# Designing a minibinder against pheromone-binding protein 1

The target is pheromone-binding protein 1 from Ditrysia, the group containing most moths and butterflies.

Target sequence: MANARWRFVSVVYALYLTSAVLGSQDLMAKMTKGFTRVVDDCKTELNVGDHIMQDMYNYWREDYQLINRDMGCMLLCMAKKLDLMDDQTMHHGKTEDFAKSHGADDDVAKKLVSVIHECEQQHTGIADDCMRVLEVAKCFRTKIHELKWAPSMEVIMEEVMTAV

Starting binder, a 70-residue design with two helices: SAEEKKILREAFPYMQKEMLEKFEKIVEAELAKVDGSDEEKEDLRQAALAPLGKPQAKLKARFQNFLKNN

A model of the two together, with the target as the first chain:
């Protein structure tokens, strides 16, 4: 009993300590950090305060409600600042290049673009650009979770705490 | 900024919750491989979960140090 308990606990802790973050989760966290490097520029341009960082840090949480129009406006501004837009939608080639610059291979980059495109097609009926972008972002979050590529808050906070 | 640090302090508990959930998934996967009664499996589960206080406290200290230095 005691030896079986100790062996079980030791195995579980060894498995936990050796478990790897999926490469796709790390990629998504790095892309998220890269996407947010223009946050301060957009906060200034849109006159949005630091409260928006709550939406930014919690974006990948499935249970976090993304309801603030300012978040949609911020995401739109940030995509434009990073030169990722073709008119009112994401530019496929520039978005692939952005993903590859953060470590994506060709297949992953193309898949990310296809997910964004699917989400854009589902929300063409929303006239307000900020609200349309917000709904596209919510859709993207859901689809990336379905792929099991979404970074956990553990992964996001580790990226924040490593200051890179 | 001070507001940004407040937001990070509010987000940190979710990091700890997710680490616990990841650990619990490993515990349940390994329990499925064990031949034993429900009572024996529950004893193993509790034995695995009980020491988690130390790594959680270490993570919190690391987070607090990060906030102090940034």
């Amino acid at each position: 009993m005691a030896n079986a308990r100790w062996r079980f606990v030791s195995v579980v802790y060894a498995l936990y300590l050796t478990s790897a973050v999926l490469g796709s989760q790390d990629l998504m966290a790095k892309m998220t950090k890269g996407f947010t490097r223009v946050v301060d520029d957009c906060k200034t341009e849109l006159n949005v305060g630091d409260h928006i960082m709550q939406d930014m840090y919690n974006y990948w949480r499935e249970d976090y409600q993304l309801i603030n129009r300012d978040m949609g406006c911020m995401l739109l501004c940030m995509a434009k600042k990073l030169d990722l837009m073709d008119d009112q939608t994401m530019h496929h080639g520039k978005t692939e290049d952005f993903a590859k610059s953060h470590g994506a291979d060709d297949d992953v980059a193309k898949k990310l673009v296809s997910v964004i495109h699917e989400c854009e097609q589902q929300h063409t009926g929303i006239a307000d650009d900020c609200m349309r972008v917000l709904e596209v972002a919510k859709c993207f979050r859901t689809k990336i979770h379905e792929l099991k590529w979404a970074p956990s808050m553990e992964v996001i906070m580790e990226e924040v705490m490593t200051a890179v | 900024s001070a507001e940004e640090k407040k937001i990070l302090r509010e987000a940190f508990p979710y990091m700890q919750k997710e680490m616990l959930e990841k650990f619990e998934k490993i515990v349940e996967a390994e329990l499925a491989k064990v031949d034993g009664s429900d009572e024996e499996k529950e004893d193993l589960r509790q034995a695995a979960l009980a020491p988690l206080g130390k790594p959680q406290a270490k993570l919190k200290a690391r987070f607090q140090n990060f906030l102090k230095n940034n």

The site has two largely helical parts. One runs from target Arg5 to Ser19. The other brings the stretch from Asp50 to Arg61 together with that from Ser152 to Met161. All structures and outcomes here are computed, and none has been confirmed by experiment.

## 1. Position 4

Following the substitution of glutamate 4 to lysine, the binder is predicted to bind more tightly. This first-helix residue gives up contact with target Met53 and a hydrogen bond to Tyr57, and settles against Val160. Lysine's longer hydrocarbon stem may suit that nonpolar neighbour. The variant becomes the running best.

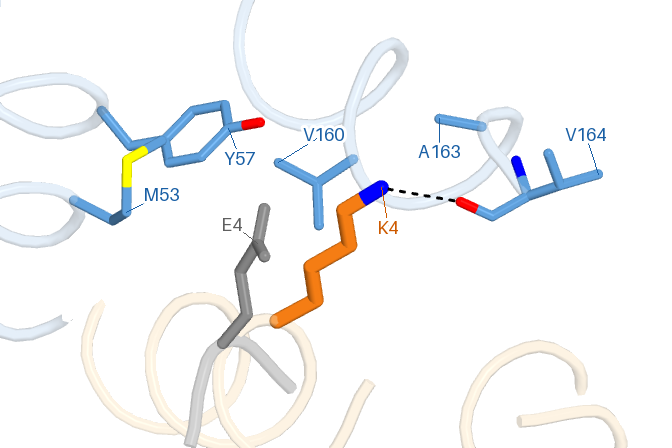
Glutamate 4 to lysine near target Met53, Tyr57 and Val160, with the old side chain gray, the new one orange and target residues blue. Dashes in these pictures mark polar contacts in a single prediction; a bond that most other predictions lack is treated as absent in the text.

## 2. Positions 10 and 23

Glutamate 10 to tyrosine with phenylalanine 23 to proline is predicted to be far worse. No reliable complex emerges. Previously, Glu10 hydrogen-bonds to target Gln54 and Phe23 rests on Val12 and Tyr16. Proline could disrupt the first helix, though neither substitution is tested alone.

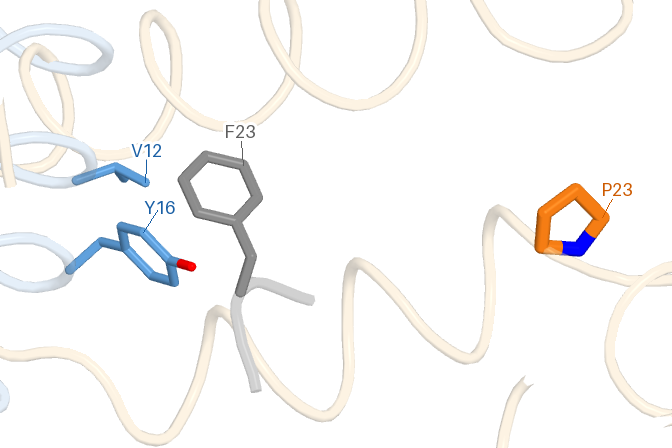
Phenylalanine 23 to proline, overlaid on the earlier pose, beside target Val12 and Tyr16.

## 3. Positions 7 and 62

The variant with isoleucine 7 to methionine and arginine 62 to glutamine seems a weaker binder in the model. Met7 keeps target Met53, Gln54 and Tyr57 but loses Met157. On the second helix, neutral Gln62 cannot replace arginine's salt bridge to target Glu158. Either loss could be responsible.

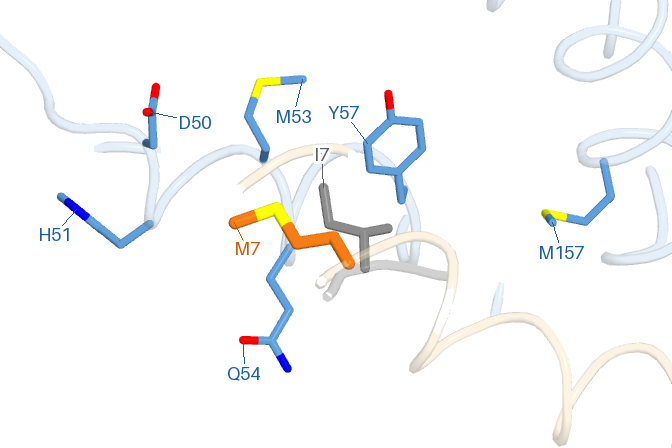
Isoleucine 7 to methionine among target Met53, Gln54, Tyr57 and Met157.

## 4. Positions 11 and 51

After alanine 11 to methionine and proline 51 to methionine, predicted affinity is higher. Ala11 touches only target Met157, whereas Met11 also reaches Tyr57 and Asn58. Pro51 grazes target Tyr13, whereas Met51 lies against both Val9 and Tyr13. Long, flexible side chains plausibly fill spare room in both parts of the site. Both join the running best.

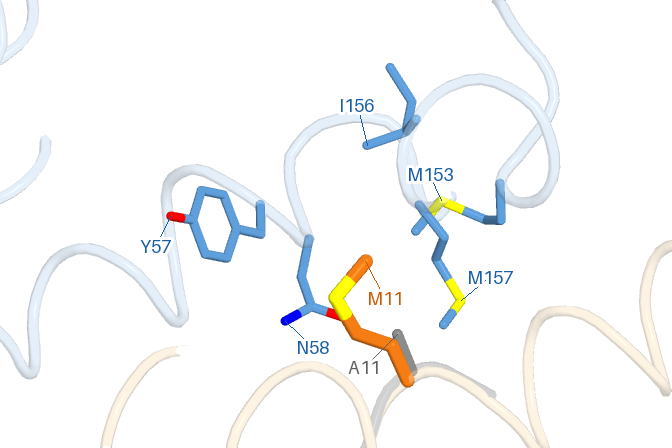
Alanine 11 to methionine near target Tyr57, Asn58 and Met157.

## 5. Position 51

With methionine 51 back to proline, the binder is expected to bind less tightly. Contact with target Val9 disappears and that with Tyr13 fades. This reversal isolates a benefit from Met51, probably nonpolar packing, although proline may also strain the helix. Met51 stays.

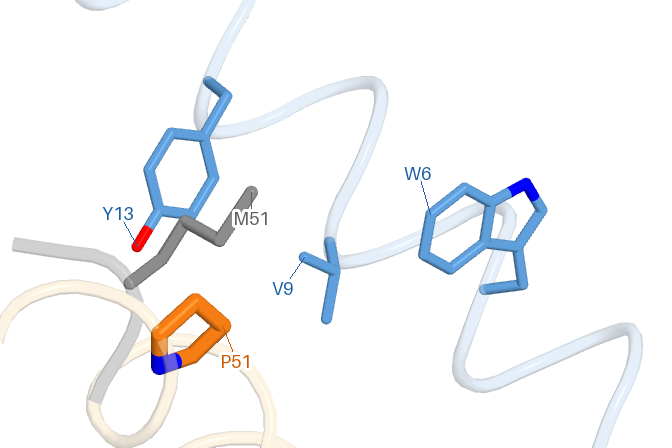
Methionine 51 to proline beside target Val9 and Tyr13.

## 6. Position 50

For alanine 50 to lysine, the prediction is no real difference. Neither side chain makes lasting contact with the target, so the added charge probably sits in solvent. The running best keeps alanine.

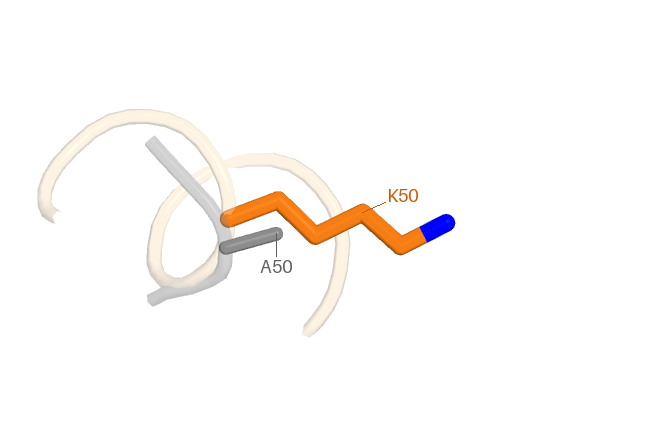
Alanine 50 to lysine, with no target residue near enough to draw.

## 7. Positions 47 and 59

Modelled with the target, the variant carrying alanine 47 to leucine and leucine 59 to glutamate appears far weaker. It finds no dependable binding position. Ala47 originally touches target Arg5, and Leu59 touches Glu154. Leucine might crowd the first contact, or glutamate might be repelled at the second.

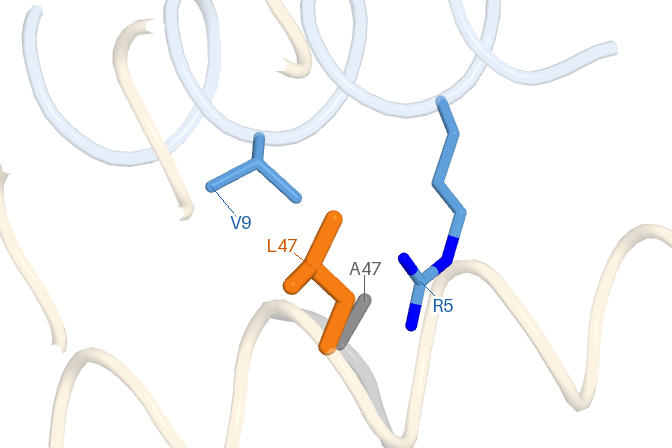
Alanine 47 to leucine, overlaid on the earlier pose, near target Arg5 and Val9.

## 8. Position 48

After alanine 48 to glutamine, computed affinity is lower. Alanine only brushes target Phe8 and Val9. Glutamine presses against Val9 and Val12, while binder Met51 loses Tyr13. Despite the closer contact, a polar amide is probably a poor match for these valines.

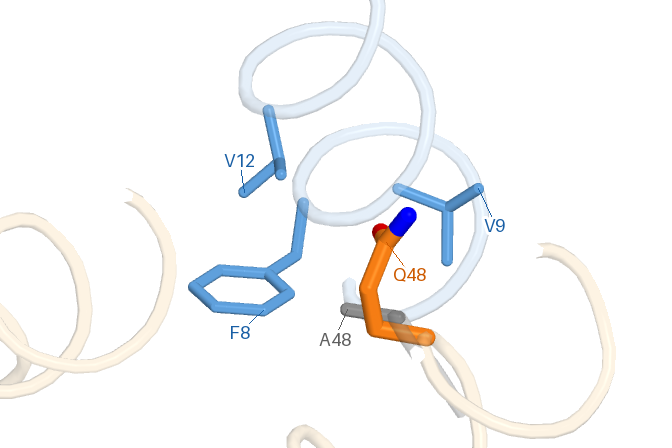
Alanine 48 to glutamine facing target Phe8, Val9 and Val12.

## 9. Position 17

Following lysine 17 to arginine, the binder should bind about as tightly as the running best, by prediction. Lysine has no stable target partner, and arginine merely skims Asp63. Binder Met51 again loses Tyr13, so that loss alone may not explain trial 8. Lysine stays.

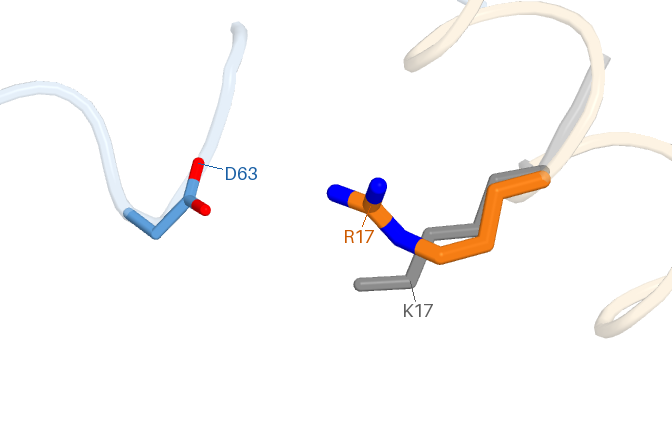
Lysine 17 to arginine near target Asp63.

## 10. Position 15

Methionine 15 to isoleucine is predicted to be better. Both side chains touch target Met153, Glu154 and Met157, so the gain is not obvious locally. The stiffer, branched residue may seat the binder differently: Pro55 gains target Tyr16, Arg62 gains Met161 and Phe63 gains Met157, though Met11 loses Met157. Ile15 enters the running best.

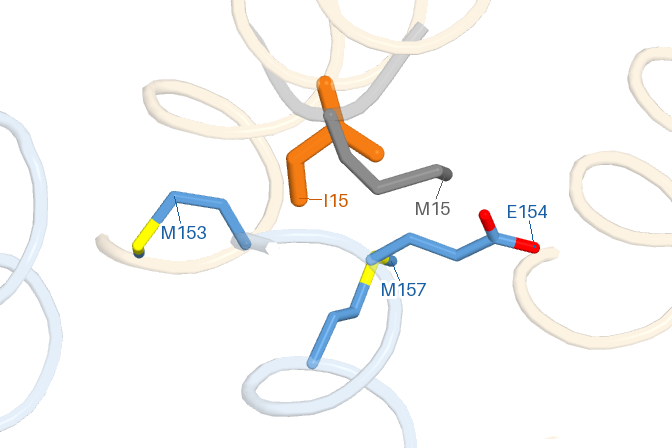
Methionine 15 to isoleucine against target Met153, Glu154 and Met157.

## 11. Positions 14 and 55

The variant with tyrosine 14 to glutamine and proline 55 to histidine binds much like the running best in the model. Gln14 loses the ring's contacts with target Arg61 and Met153. His55 keeps target Tyr13, leaves Tyr16, and hydrogen-bonds to Tyr13 and Glu154. The changes could offset each other or each matter little. Neither is kept.

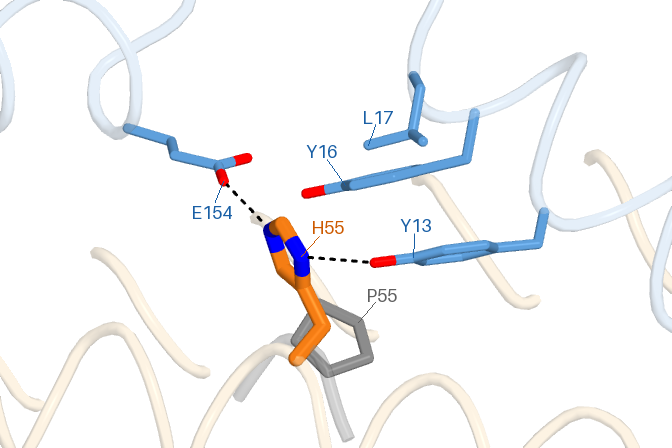
Proline 55 to histidine among target Tyr13, Tyr16 and Glu154.

## 12. Position 66

After phenylalanine 66 to tryptophan, predicted affinity is about the same. Both rings lie on target Met161, and tryptophan adds a hydrogen bond to its backbone. That bond may only replace one to water. Phenylalanine stays.

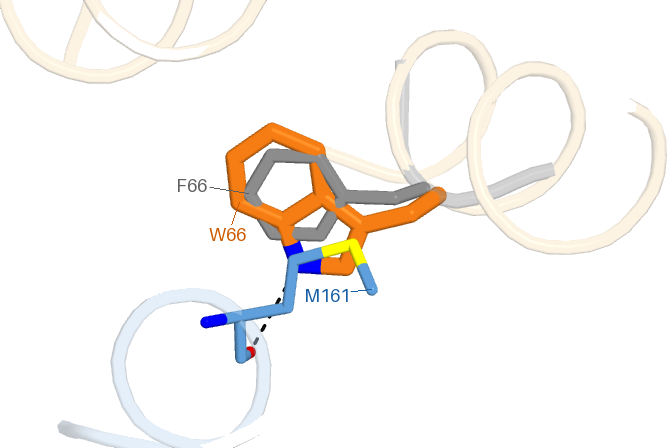
Phenylalanine 66 to tryptophan beside target Met161.

## 13. Position 55

With proline 55 to histidine alone, the binder is expected to match the running best. The hydrogen bonds to target Tyr13 and Glu154 return, but Tyr16 is lost, and binder Lys4 moves from Val160 toward the like-charged Lys43. Gains and losses may cancel. This also suggests that Gln14 costs little in trial 11. Proline stays.

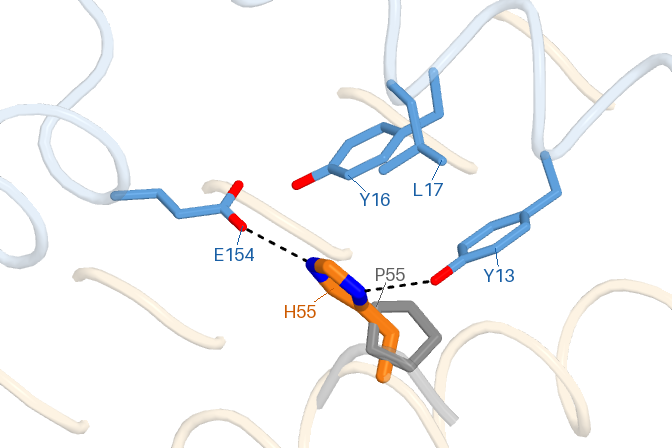
Proline 55 to histidine near target Tyr13, Tyr16 and Glu154.

## 14. Positions 14 and 52

Tyrosine 14 to glutamine with leucine 52 to phenylalanine is computed to be worse. Phe52 meets target Tyr16 more fully than leucine does, but Gln14 retains only Arg61. Binder Glu18 loses target Ser152 and Met153, including a backbone hydrogen bond. New salt bridges, from binder Glu18 to Arg61 and binder Lys22 to Glu154, apparently do not compensate.

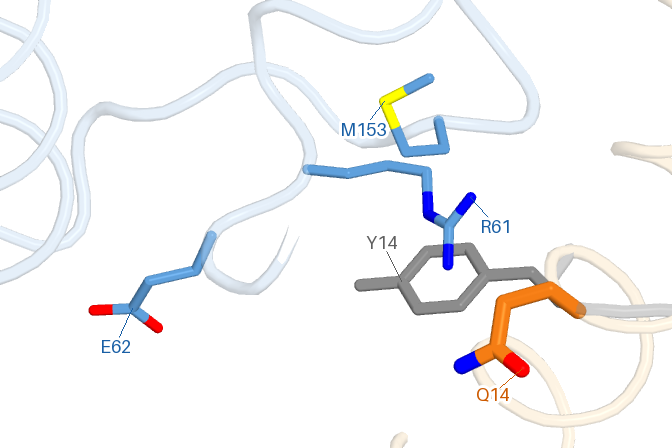
Tyrosine 14 to glutamine near target Arg61 and Met153.

## 15. Positions 14 and 22

In the modelled complex, the variant with tyrosine 14 to glutamine and lysine 22 to leucine looks weaker. Leu22 keeps target Tyr16 but cannot hydrogen-bond to Ser19. Gln14 again loses target Met153, and binder Glu18 again loses its bond to that residue's backbone. Tyr14 may help hold this region in place, although trial 11 tolerates its removal.

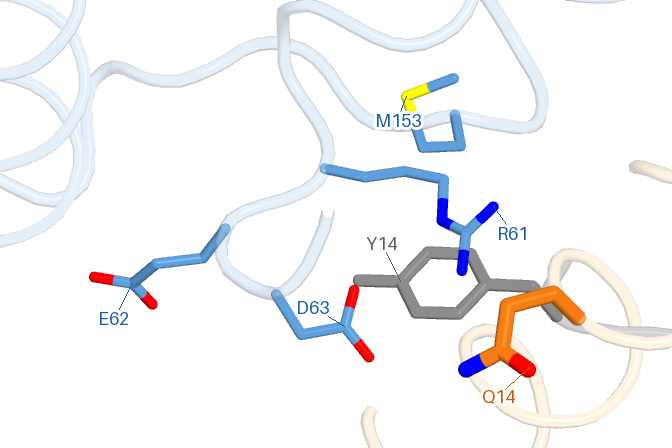
Tyrosine 14 to glutamine beside target Arg61, Asp63 and Met153.

## 16. Positions 63 and 66

After phenylalanine 63 to arginine and phenylalanine 66 to isoleucine, modelled affinity is lower. Phe63 covers target Met157 and Met161, whereas arginine scarcely reaches Met157. Ile66 trades target Met161 for Met157 and Thr162. The methionines probably prefer aromatic cover to a charge, but the two effects cannot be separated.

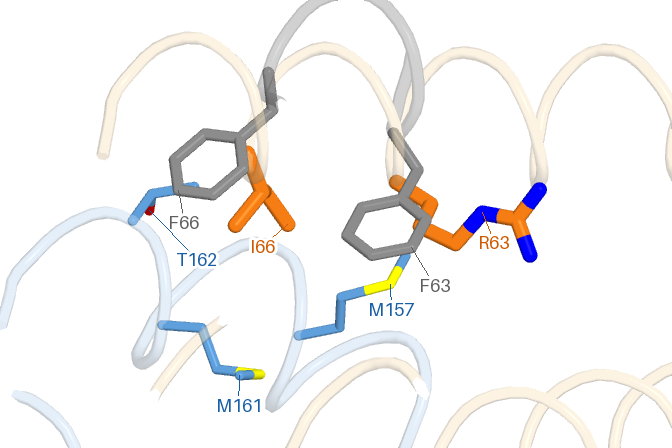
Phenylalanine 63 to arginine and phenylalanine 66 to isoleucine near target Met157, Met161 and Thr162.

## 17. Position 22

Following lysine 22 to leucine alone, the binder is predicted to bind about as tightly as before. Contact with target Tyr16 survives, and the bond to Ser19 seems dispensable. The decline in trial 15 therefore points to Gln14 or to the combination. Lysine stays.

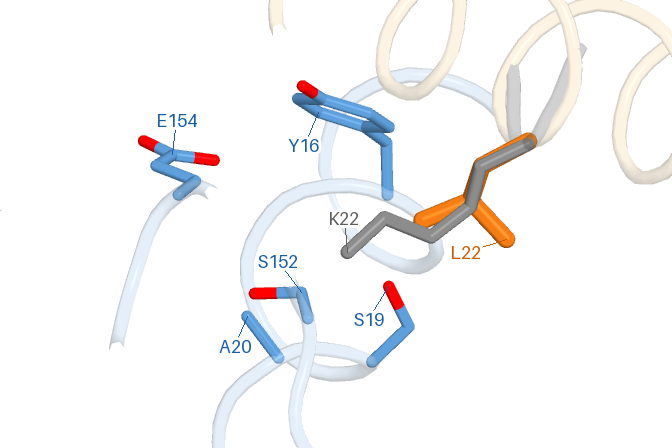
Lysine 22 to leucine near target Tyr16 and Ser19.

## 18. Positions 31 and 63

For leucine 31 to tyrosine with phenylalanine 63 to tyrosine, the prediction is worse. Tyr31 largely loses leucine's contact with target Phe8. Tyr63 leaves target Met161 and only grazes Met157. Added bulk and hydroxyl groups may fit these nonpolar surfaces poorly, though neither substitution is isolated.

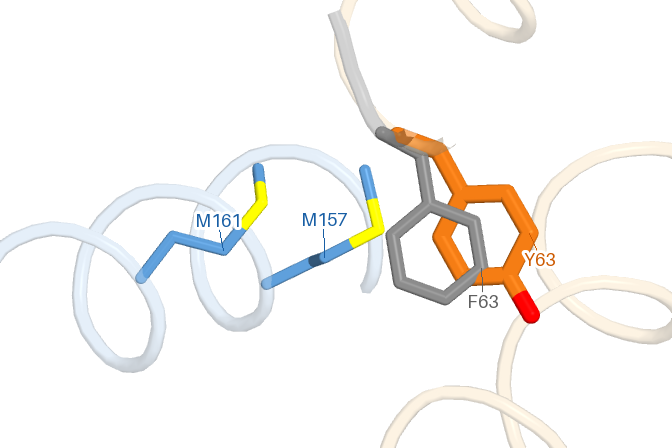
Phenylalanine 63 to tyrosine beside target Met157 and Met161.

## What the target wants

The overall best is the design from trial 10, carrying Lys4, Met11, Ile15 and Met51. It is predicted to bind far better than the start, with a confidently modelled interface.

Final sequence: SAEKKKILREMFPYIQKEMLEKFEKIVEAELAKVDGSDEEKEDLRQAALAMLGKPQAKLKARFQNFLKNN

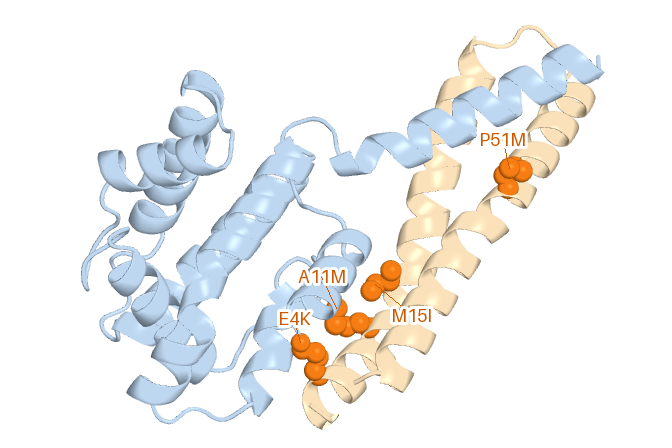
The final complex, with the target pale blue, the binder pale orange and the substituted side chains as orange spheres.

The predictions favor nonpolar coverage of both parts of the site. Binder Phe23, Ile26, Leu31, Leu44 and Met51 cover the helix bearing target Phe8, Val9, Val12, Tyr13 and Tyr16. Binder Ile7 and Met11 meet target Tyr57, while Ile15, Phe63 and Phe66 cover Met153, Met157 and Met161 between them. Single substitutions support lysine at 4, isoleucine at 15 and methionine at 51. Met11 is never tested alone.

The best model also retains binder Glu18's hydrogen bonds to the target backbone, and salt bridges from binder Asp43 to Arg5 and binder Arg62 to Glu158. Extra hydrogen bonds from positions 55 and 66 bring no predicted gain, and the substitutions at 17, 22 and 50 change little.

The predictions favor keeping position 48 small and avoiding proline at 51. Paired substitutions argue, less firmly, for keeping Tyr14 and Phe63, and against proline at 23, added bulk at 47 or an acid at 59.